The target is an excisionase from Pseudomonadota, possibly just one domain of it: MSTGTAPKTYRWVKLSKHCEETGDTPDAVHARRRKRVWTDGVQCRLGPDGNLYINPEEYNTWVESQPQQLHAHAA

The starting antibody Fv, numbered sequentially along each chain (H: heavy, L: light, no prefix for the target), is: VH: QVQLVQSGAEVKKPGASVKVSCKASGYTSTRALDHWVRQAPGQGLEWMGRILLYNGDTKYAPRLQDRVTMTRDTSTSTVYMELSSLRSEDTAVYYCARKQRGTTAEYWGQGTTVTVSS VL: DVVMTQSPLSLPVTLGQPASISCKSSQSLEDSDGDSFLHWFQQRPGQSPRRLIYKASNRDSGVPDRFSGSGSGTDFTLKISRVEAEDVGVYYCMQTYSSNHTFGQGTRLEIK

Computed backbone of the complex, before any changes:
């Protein structure tokens, strides 16, 4: 049930701008979405214009959380 | 302004390893991304991989994945590329390139010649 | 792997005349907002590569306006409106749509 719309507090940038600023790639982003490594609404969101948007703060948080991968030995 | 200075030329025998350094000077950000590109004599450019400076995350070209390792030292703004099990076809000039967060600017090192001779 | 094919591989040009270099990719480099992840590099004799154009058509700072890039999807062109002596070198296209970045084989520009 939606009784009102909370303002969006996230900054969202288009995929191409995100890639330009971070060195990420569209292929990698799409793969993370397909494999559900990223959750729509958190790191990324499909906008009403059909463009994919990235949250820079959530991207940074995700990249910085990768120390658990030190114990993952599968490719 | 960022300047990238690479370590000096190396001569190696087949089967050895080489480690090339790339040090940034000037104003830099820990959220930089470094690429490594090599060029065999008379040949084109070959992308080898990249490393994110602040956490060390890497991606390597599949052809080199078992032999290349990239590491970094954020306190000195230095990135290292190590190539193992050297072959004569690894003879090349090795370049580092850096993209800083928040700019579109891309900086290149001067290149490091690695010669693998039997 | 995304294969990048340049033509011509050798391009002799008279000073002051235009030059045009083609780059074709084996798959689309276009993202959902219409930007193409295709970049152009120049390597002058004895020097490191230098990026000229990023995302198909955007000139890097300090690149003369006689250089322009165009195209989208799979077909891209680098143009030099009036070739100068300092433009001698090898020109490469490169894609960054895929995590495994790939270069074209290069186009050697020479003054005849």
């Amino acid at each position: 049930m939606s009784t009102g719309t909370a303002p969006k507090t996230y900054r969202w940038v288009k995929l191409s701008k995100h890639c330009e600023e971070t060195g990420d790639t569209p292929d990698a982003v799409h793969a993370r979405r397909r494999k559900r490594v990223w959750t729509d609404g958190v790191q990324c969101r499909l906008g009403p214009d059909g463009n994919l948007y990235i949250n820079p703060e959530e991207y940074n948080t995700w990249v910085e959380s990768q120390p658990q991968q030190l114990h993952a030995h599968a490719a | 302004q960022v300047q990238l200075v690479q370590s000096g030329a190396e001569v190696k025998k087949p089967g050895a390893s080489v480690k090339v350094s790339c040090k940034a000077s000037g104003y830099t950000s820990t959220r930089a991304l470094d690429h490594w590109v090599r060029q065999a004599p008379g040949q084109g450019l070959e992308w080898m991989g990249r490393i994110l400076l602040y956490n060390g995350d890497t991606k390597y070209a599949p052809r080199l994945q078992d032999r290349v390792t990239m590491t970094r030292d954020t306190s000195t703004s230095t990135v290292y590329m190590e190539l193992s099990s050297l072959r004569s076809e690894d003879t090349a000039v090795y370049y580092c390139a850096r993209k800083q967060r928040g700019t579109t600017a891309e900086y290149w090192g001067q290149g490091t010649t690695v010669t693998v001779s039997s | 792997d995304v294969v990048m094919t340049q033509s011509p591989l050798s391009l002799p040009v008279t000073l002051g005349q235009p030059a045009s270099i083609s780059c074709k990719s084996s798959q689309s480099l276009e993202d959902s907002d219409g930007d193409s992840f295709l970049h152009w590099f120049q390597q002058r004799p004895g020097q490191s590569p230098r990026r000229l154009i990023y995302k198909a058509s955007n000139r890097d700072s300090g690149v003369p306006d006689r250089f322009s890039g165009s195209g989208s999807g799979t077909d891209f062109t680098l143009k030099i409106s009036r070739v100068e002596a300092e433009d001698v070198g090898v020109y490469y296209c490169m894609q960054t749509y895929s995590s495994n970045h790939t270069f074209g084989q290069g186009t050697r520009l020479e003054i005849k």

Everything said here about structures and binding comes from computational prediction, not measurement.

## Mutant 1: H:Asp57Asn

H:Asp57Asn leaves predicted affinity about the same, so the starting design remains the current lead. The aspartate has no stable target contact, which may be why removing its charge matters little. The mutant's own binding pose is uncertain.

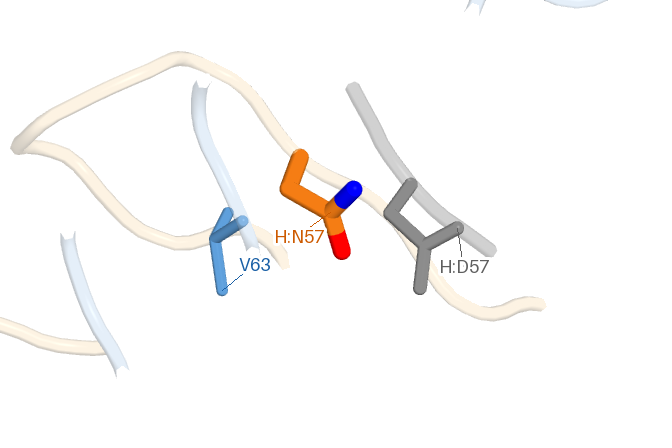
H:Asp57Asn near Val63, with the old side chain gray, the new one orange and target residues blue, as in all close-ups. These views use one predicted model apiece and draw its polar contacts as dashes; the text goes by what most predictions agree on, which may be fewer bonds.

## Mutant 2: L:Tyr97Leu, L:Ser99Asp

With L:Tyr97Leu and L:Ser99Asp in CDR-L3, predicted affinity decreases. In the current lead, L:Tyr97 rests against Pro26 and Asp27 and shares a backbone hydrogen bond with Asp27, while L:Ser99 hydrogen-bonds to Thr25. The mutant cannot be placed reliably, but losing the ring or adding negative charge near Asp27 could be responsible.

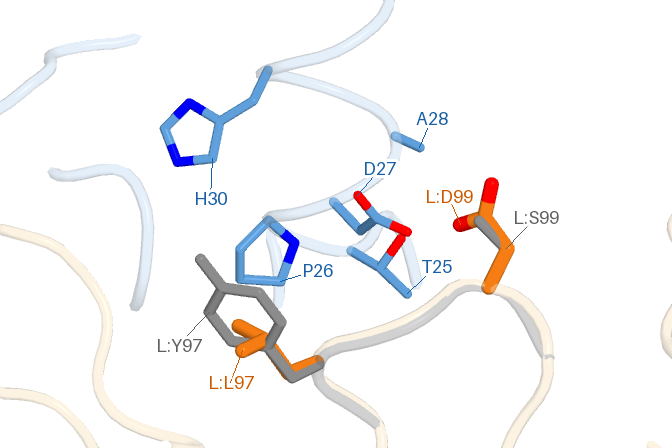
L:Tyr97Leu and L:Ser99Asp overlaid on the earlier pose, beside Thr25, Pro26 and Asp27.

## Mutant 3: L:Ser98Thr

Predicted affinity holds steady with L:Ser98Thr, which is not kept. The CDR-L3 serine only grazes Thr25 and Asp27, whereas threonine, with its extra methyl, packs against Asp27. Losses elsewhere may offset this: Glu64 loses its salt bridge with H:Arg31 and its contact with H:Tyr54, and the bond from L:Ser99 to Thr25 disappears.

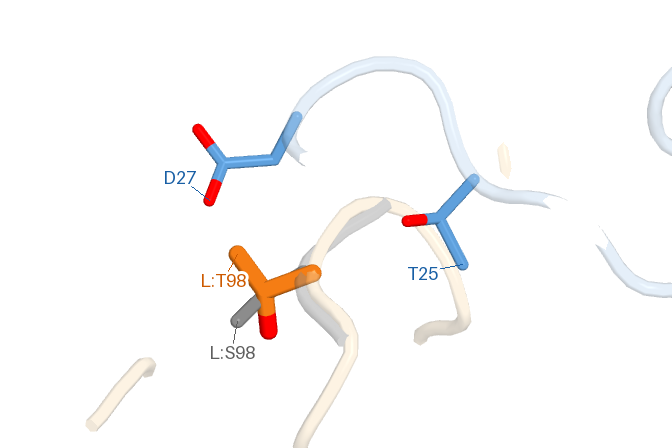
L:Ser98Thr with Thr25 and Asp27.

## Mutant 4: H:Leu33Thr

H:Leu33Thr in CDR-H1 has little effect on predicted affinity and is set aside. Leucine lies against Gly23, while the shorter threonine just brushes Thr22. A new hydrogen bond from H:Arg101 to Asn60 may compensate for the lost packing.

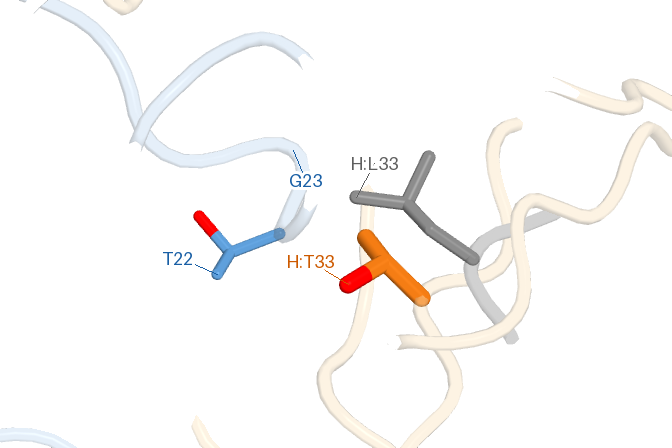
H:Leu33Thr beside Thr22 and Gly23.

## Mutant 5: H:Leu33Asn, L:Asp35Met, L:Ser98Asp

Combining H:Leu33Asn, L:Asp35Met and L:Ser98Asp decreases predicted affinity. The leucine on Gly23 becomes polar, methionine cannot reproduce the hydrogen bond from L:Asp35 to Ser16, and an acid arrives near Asp27. Any of these could hurt, and there is no dependable pose to consult.

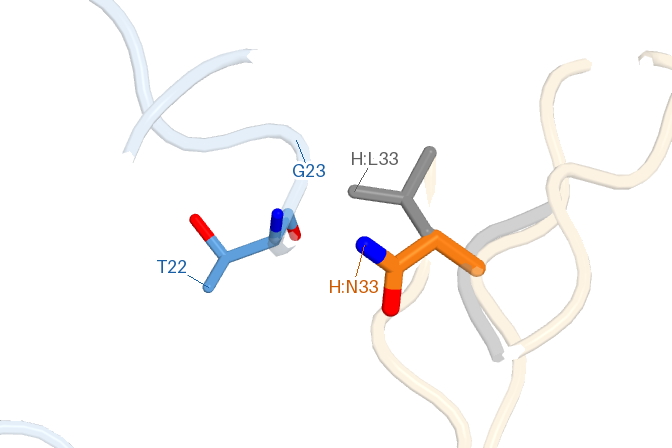
H:Leu33Asn overlaid on the earlier pose, with Thr22 and Gly23.

## Mutant 6: H:Arg31Lys

After H:Arg31Lys, predicted affinity is essentially unchanged, and arginine stays. This CDR-H1 arginine contacts Asn60 and forms a salt bridge with Glu64. Lysine keeps the charge but makes no lasting contact, suggesting that the bridge contributes little.

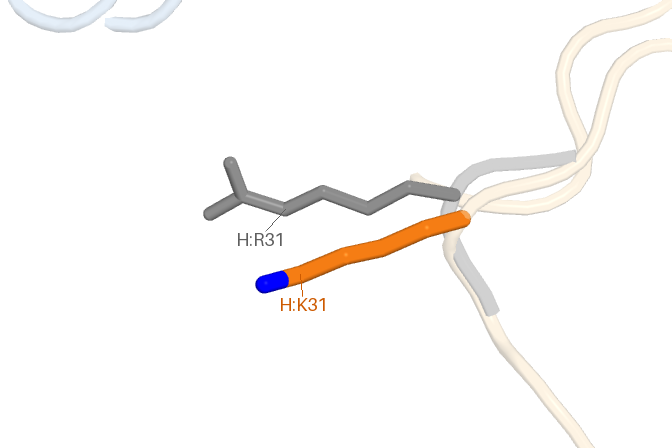
H:Arg31Lys, with the old binder overlaid on the new pose.

## Mutant 7: H:Leu33Tyr, L:Ser32Asn, L:Asp33Tyr

H:Leu33Tyr, L:Ser32Asn and L:Asp33Tyr together decrease predicted affinity. In the current lead's CDR-L1, L:Ser32 hydrogen-bonds to the Leu52 backbone, and L:Asp33 lies against Lys14 and bonds to Ser16. Bulky tyrosines might fit poorly there or where H:Leu33 meets Gly23, although the mutant's pose is too uncertain to tell.

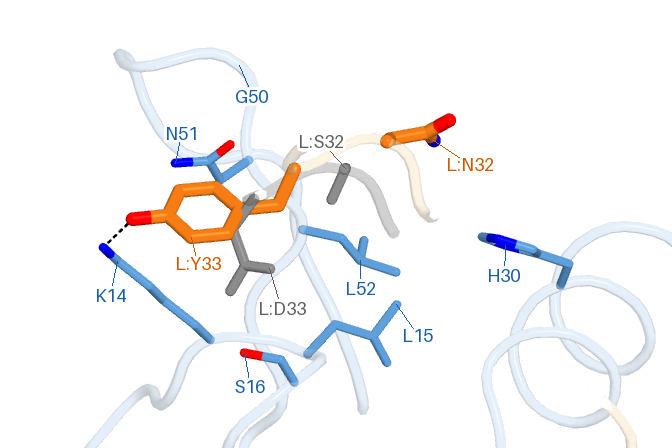
L:Asp33Tyr and L:Ser32Asn near Lys14, Ser16 and Leu52.

## Mutant 8: H:Arg31Tyr, L:Ser32Asn, L:Phe37Leu

The set H:Arg31Tyr, L:Ser32Asn and L:Phe37Leu brings a decrease in predicted affinity. It replaces the arginine paired with Glu64, the serine bonded to Leu52, and a CDR-L1 ring covering Ser16, Cys19 and Pro26. Leucine may cover that patch less well, but no reliable pose emerges and the three effects cannot be separated.

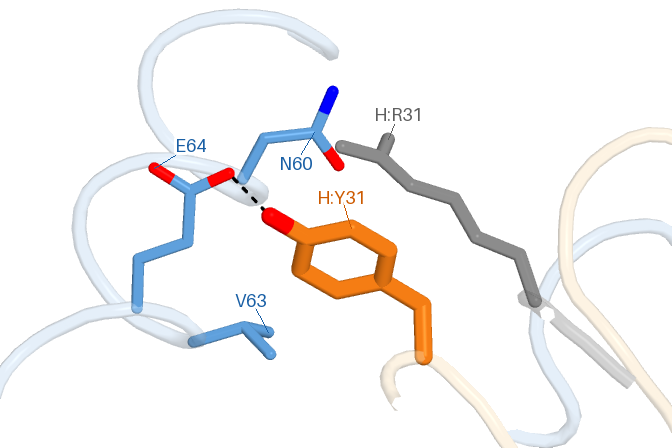
H:Arg31Tyr with Asn60, Val63 and Glu64.

## Mutant 9: H:Asn55Ile

H:Asn55Ile in CDR-H2 is neutral for predicted affinity and is not carried forward. Asparagine hydrogen-bonds to the backbone of Val63, on a target helix, and isoleucine trades that bond for hydrophobic contact with the same residue. Elsewhere, L:Asp33 loses its bond to Ser16, so gains and losses may cancel.

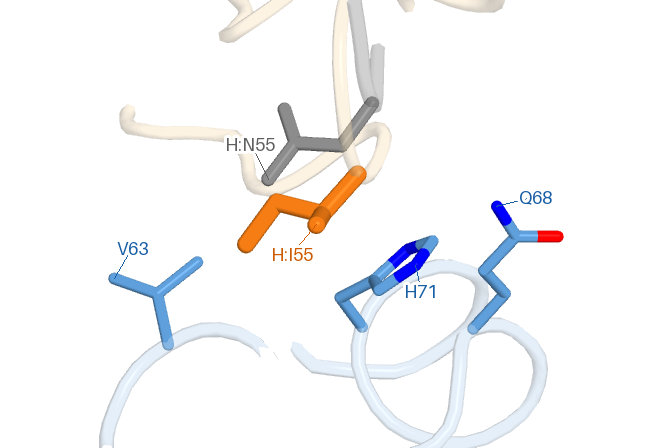
H:Asn55Ile near Val63, Gln68 and His71.

## Mutant 10: L:Asp31Leu, L:Ser99His

When L:Asp31Leu is paired with L:Ser99His, predicted affinity decreases. Both original residues make hydrogen bonds, L:Asp31 to the Ser16 backbone and L:Ser99 to Thr25. Leucine's side chain cannot hydrogen-bond and histidine may be too large, though without a trustworthy pose these remain guesses at the cause.

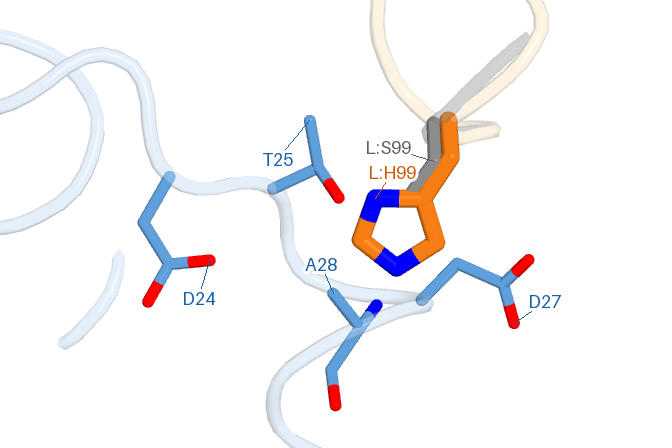
L:Ser99His overlaid on the earlier pose, near Asp24, Thr25 and Asp27.

## Mutant 11: H:Arg31Leu

H:Arg31Leu gives about the same predicted affinity, so the current lead stands. Leucine only skims Asn60 and cannot form a salt bridge with Glu64. As with lysine, the result suggests that this bridge is dispensable.

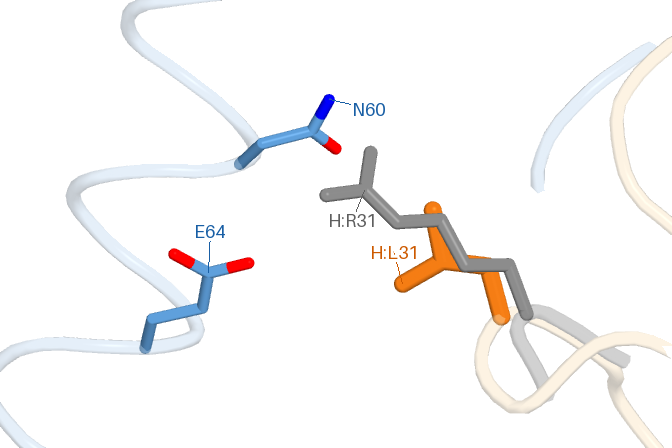
H:Arg31Leu beside Asn60 and Glu64.

## Mutant 12: L:Asp35Ser, L:Ser99Leu

L:Asp35Ser plus L:Ser99Leu decreases predicted affinity. The new contacts are uncertain, but serine may fall short of Ser16, and leucine lacks a hydroxyl to offer Thr25. Both positions have featured in earlier decreases, always alongside other mutations, so neither can be blamed alone.

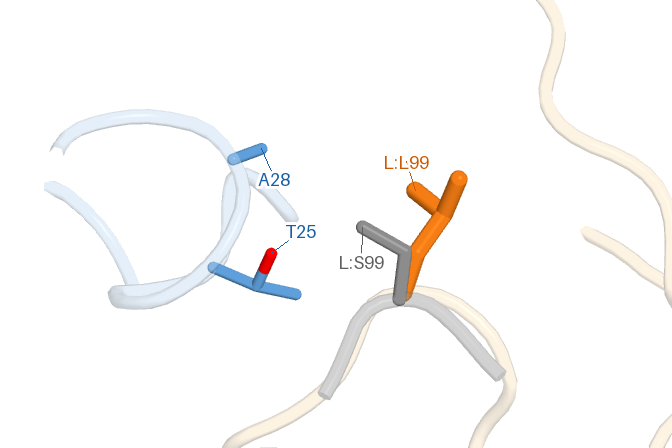
L:Ser99Leu with Thr25 and Ala28.

## Mutant 13: H:Arg101Leu, L:Ser32Asp

With H:Arg101Leu and L:Ser32Asp, predicted affinity increases sharply, and this mutant becomes the current lead. In CDR-H3, an arginine that hardly reaches Glu21 and Asn60 gives way to a leucine that settles against Glu21 and Thr22 at the end of a helix. In CDR-L1, serine's bond to the Leu52 backbone is replaced by an aspartate that contacts Leu52 and hydrogen-bonds to His30, a natural partner for a carboxylate.

The pose also shifts. New hydrogen bonds join H:Arg31 to the Glu21 backbone, the H:Gly102 backbone to that of Glu20, and L:Asp31 to Ser16. The Glu64 salt bridge goes, as does the packing of H:Tyr54 against Val63 and Glu64. The gain may reflect this overall reseating, and neither mutation can take sole credit.

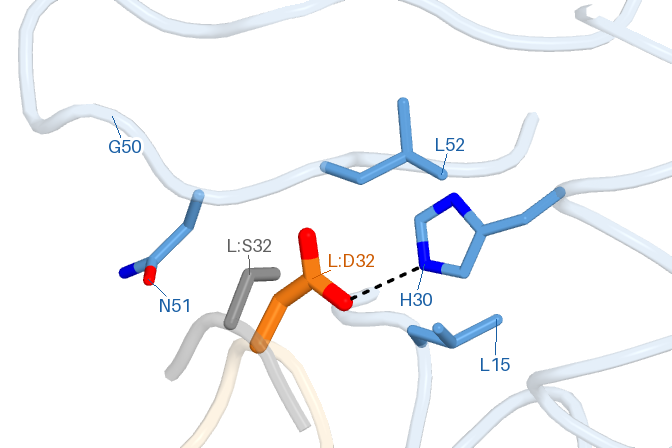
L:Ser32Asp among Leu15, His30 and Leu52.

## Mutant 14: L:Phe37Trp

L:Phe37Trp increases predicted affinity and joins the current lead. Tryptophan keeps phenylalanine's contacts with Ser16, Cys19 and Pro26 and also reaches Glu20. As this is the only mutation, the gain belongs to it, probably because the larger ring covers more of the helix surface.

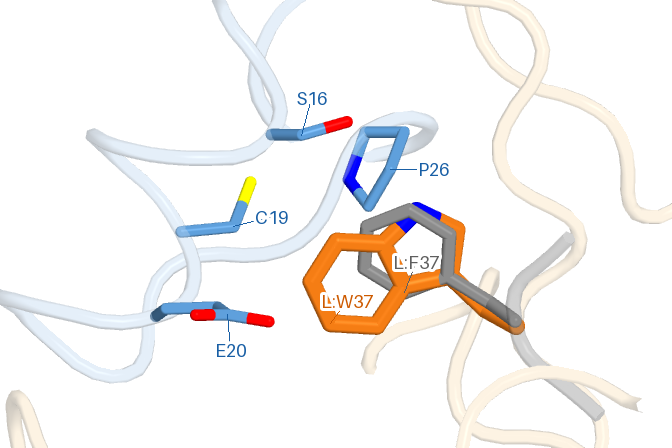
L:Phe37Trp with Ser16, Cys19, Glu20 and Pro26.

## Mutant 15: H:Asn55Phe, H:Asp57Asn, H:Lys99Arg

Adding H:Asn55Phe, H:Asp57Asn and H:Lys99Arg produces an increase in predicted affinity, and all three are kept. In the previous lead, H:Asn55 only grazes Val63, and the other two residues make no persistent contact. Now the pose shifts, H:Phe55 lies against Val63 and Glu64, and H:Arg99 in CDR-H3 hydrogen-bonds to the backbones of Cys19 and Glu20. H:Asn57 just brushes Val63 and Gln66, while H:Tyr54 loses a bond to the Thr22 backbone.

Arginine suits the exposed carbonyls near a helix end, and phenylalanine offers a broader surface than the isoleucine tried earlier. These two are the likelier contributors, since H:Asp57Asn alone is neutral in the starting design.

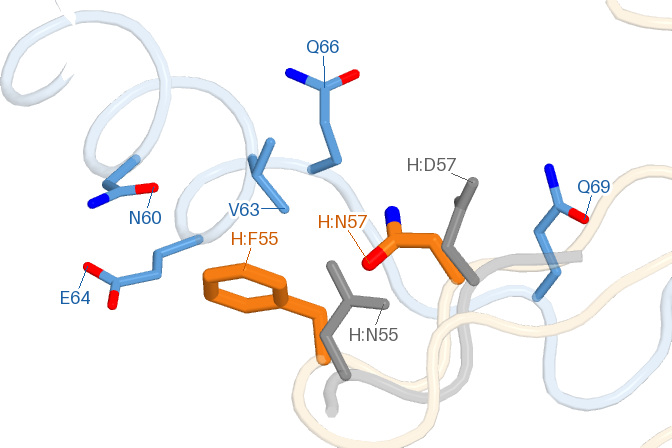
H:Asn55Phe and H:Asp57Asn near Val63, Glu64 and Gln66.

## Mutant 16: L:Asp33Glu

On making L:Asp33Glu, predicted affinity decreases, so aspartate stays. Both acids contact Lys14 and Ser16 and bond to the backbones of Leu15 and Ser16 at the start of a helix, but only aspartate also bonds to the Ser16 side chain. In addition, L:Asp31 loses its bond to Ser16, L:Asp32 its contact with Leu15, and L:Trp37 its contact with Glu20. One extra methylene appears to disturb the fit of the whole loop.

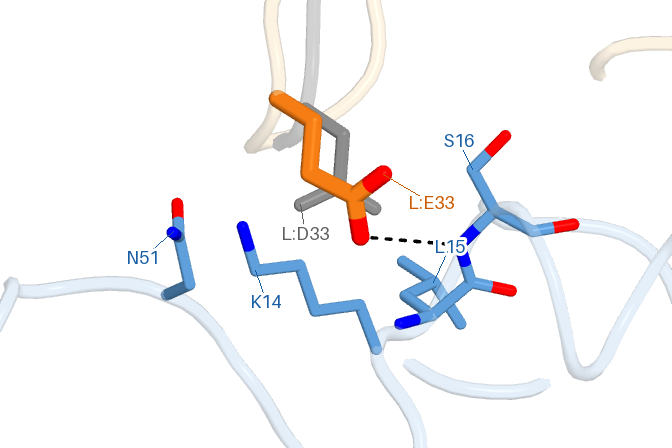
L:Asp33Glu with Lys14, Leu15, Ser16 and Asn51.

## Mutant 17: H:Leu33Ile, H:Leu101Gln, L:Asp33Ser

H:Leu33Ile, H:Leu101Gln and L:Asp33Ser cause a large decrease in predicted affinity and are dropped. H:Ile33 keeps the Gly23 contact and adds Thr22, but H:Gln101 gives up leucine's packing against Thr22 and scarcely meets Glu21. L:Ser33 loses aspartate's hydrogen bonds and only skims Lys14, Ser16 and Asn51.

Bonds from H:Arg31 to the Glu21 backbone and from H:Arg99 to the Cys19 backbone also vanish, along with the contact between L:Asp32 and Leu15. Loosening CDR-L1 and CDR-H3 at once plausibly explains the size of the drop.

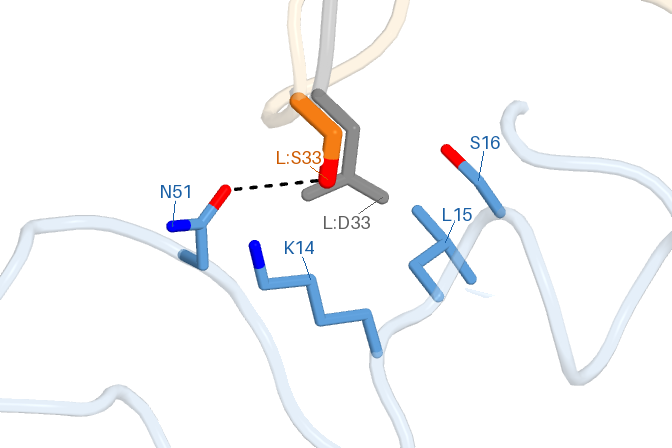
L:Asp33Ser beside Lys14, Leu15, Ser16 and Asn51.

## What the target wants

Mutant 15 is the best design overall, with predicted affinity far above the start. It carries H:Asn55Phe, H:Asp57Asn, H:Lys99Arg, H:Arg101Leu, L:Ser32Asp and L:Phe37Trp.

Its sequence is: VH: QVQLVQSGAEVKKPGASVKVSCKASGYTSTRALDHWVRQAPGQGLEWMGRILLYFGNTKYAPRLQDRVTMTRDTSTSTVYMELSSLRSEDTAVYYCARRQLGTTAEYWGQGTTVTVSS VL: DVVMTQSPLSLPVTLGQPASISCKSSQSLEDDDGDSWLHWFQQRPGQSPRRLIYKASNRDSGVPDRFSGSGSGTDFTLKISRVEAEDVGVYYCMQTYSSNHTFGQGTRLEIK

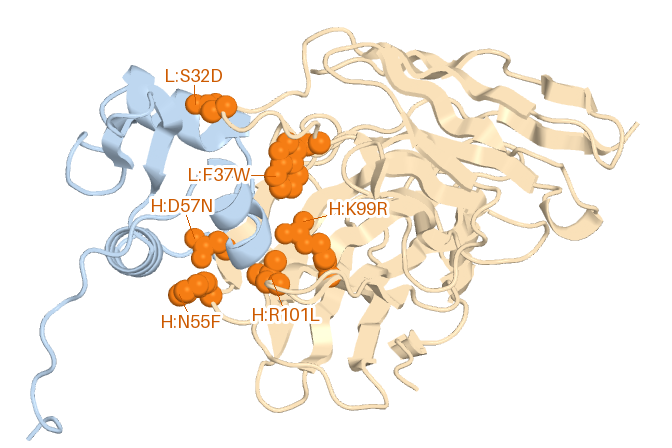
The final complex, with the target pale blue, the binder pale orange and side chains that differ from the start as orange spheres.

The predictions favor a binder centered on the target's stretch from Lys14 to Asp27. CDR-L1 does best with short acids: L:Asp31, L:Asp33 and L:Asp35 around Ser16, and L:Asp32 toward His30. Large aromatics supply the packing, with L:Trp37 over Cys19, Glu20 and Pro26, and L:Tyr97 on Pro26 and Asp27, while L:Lys55 pairs with Glu20. Single mutations directly support the choices of L:Asp33 and L:Trp37.

On the heavy chain, the favored combination has H:Arg99 and H:Arg31 bonding to the backbone from Cys19 to Glu21, with hydrophobic H:Leu101 on Thr22, H:Leu33 on Gly23 and H:Phe55 on Val63 and Glu64. The gains here come from grouped mutations, so individual contributions are less certain.

The predictions put little value on a salt bridge to Glu64, and they disfavor lengthening L:Asp33 even with its charge intact. On the weaker evidence of combined mutations, they also argue against removing the CDR-L1 acids, shrinking the light-chain aromatics, enlarging L:Ser99 or making H:Leu101 polar.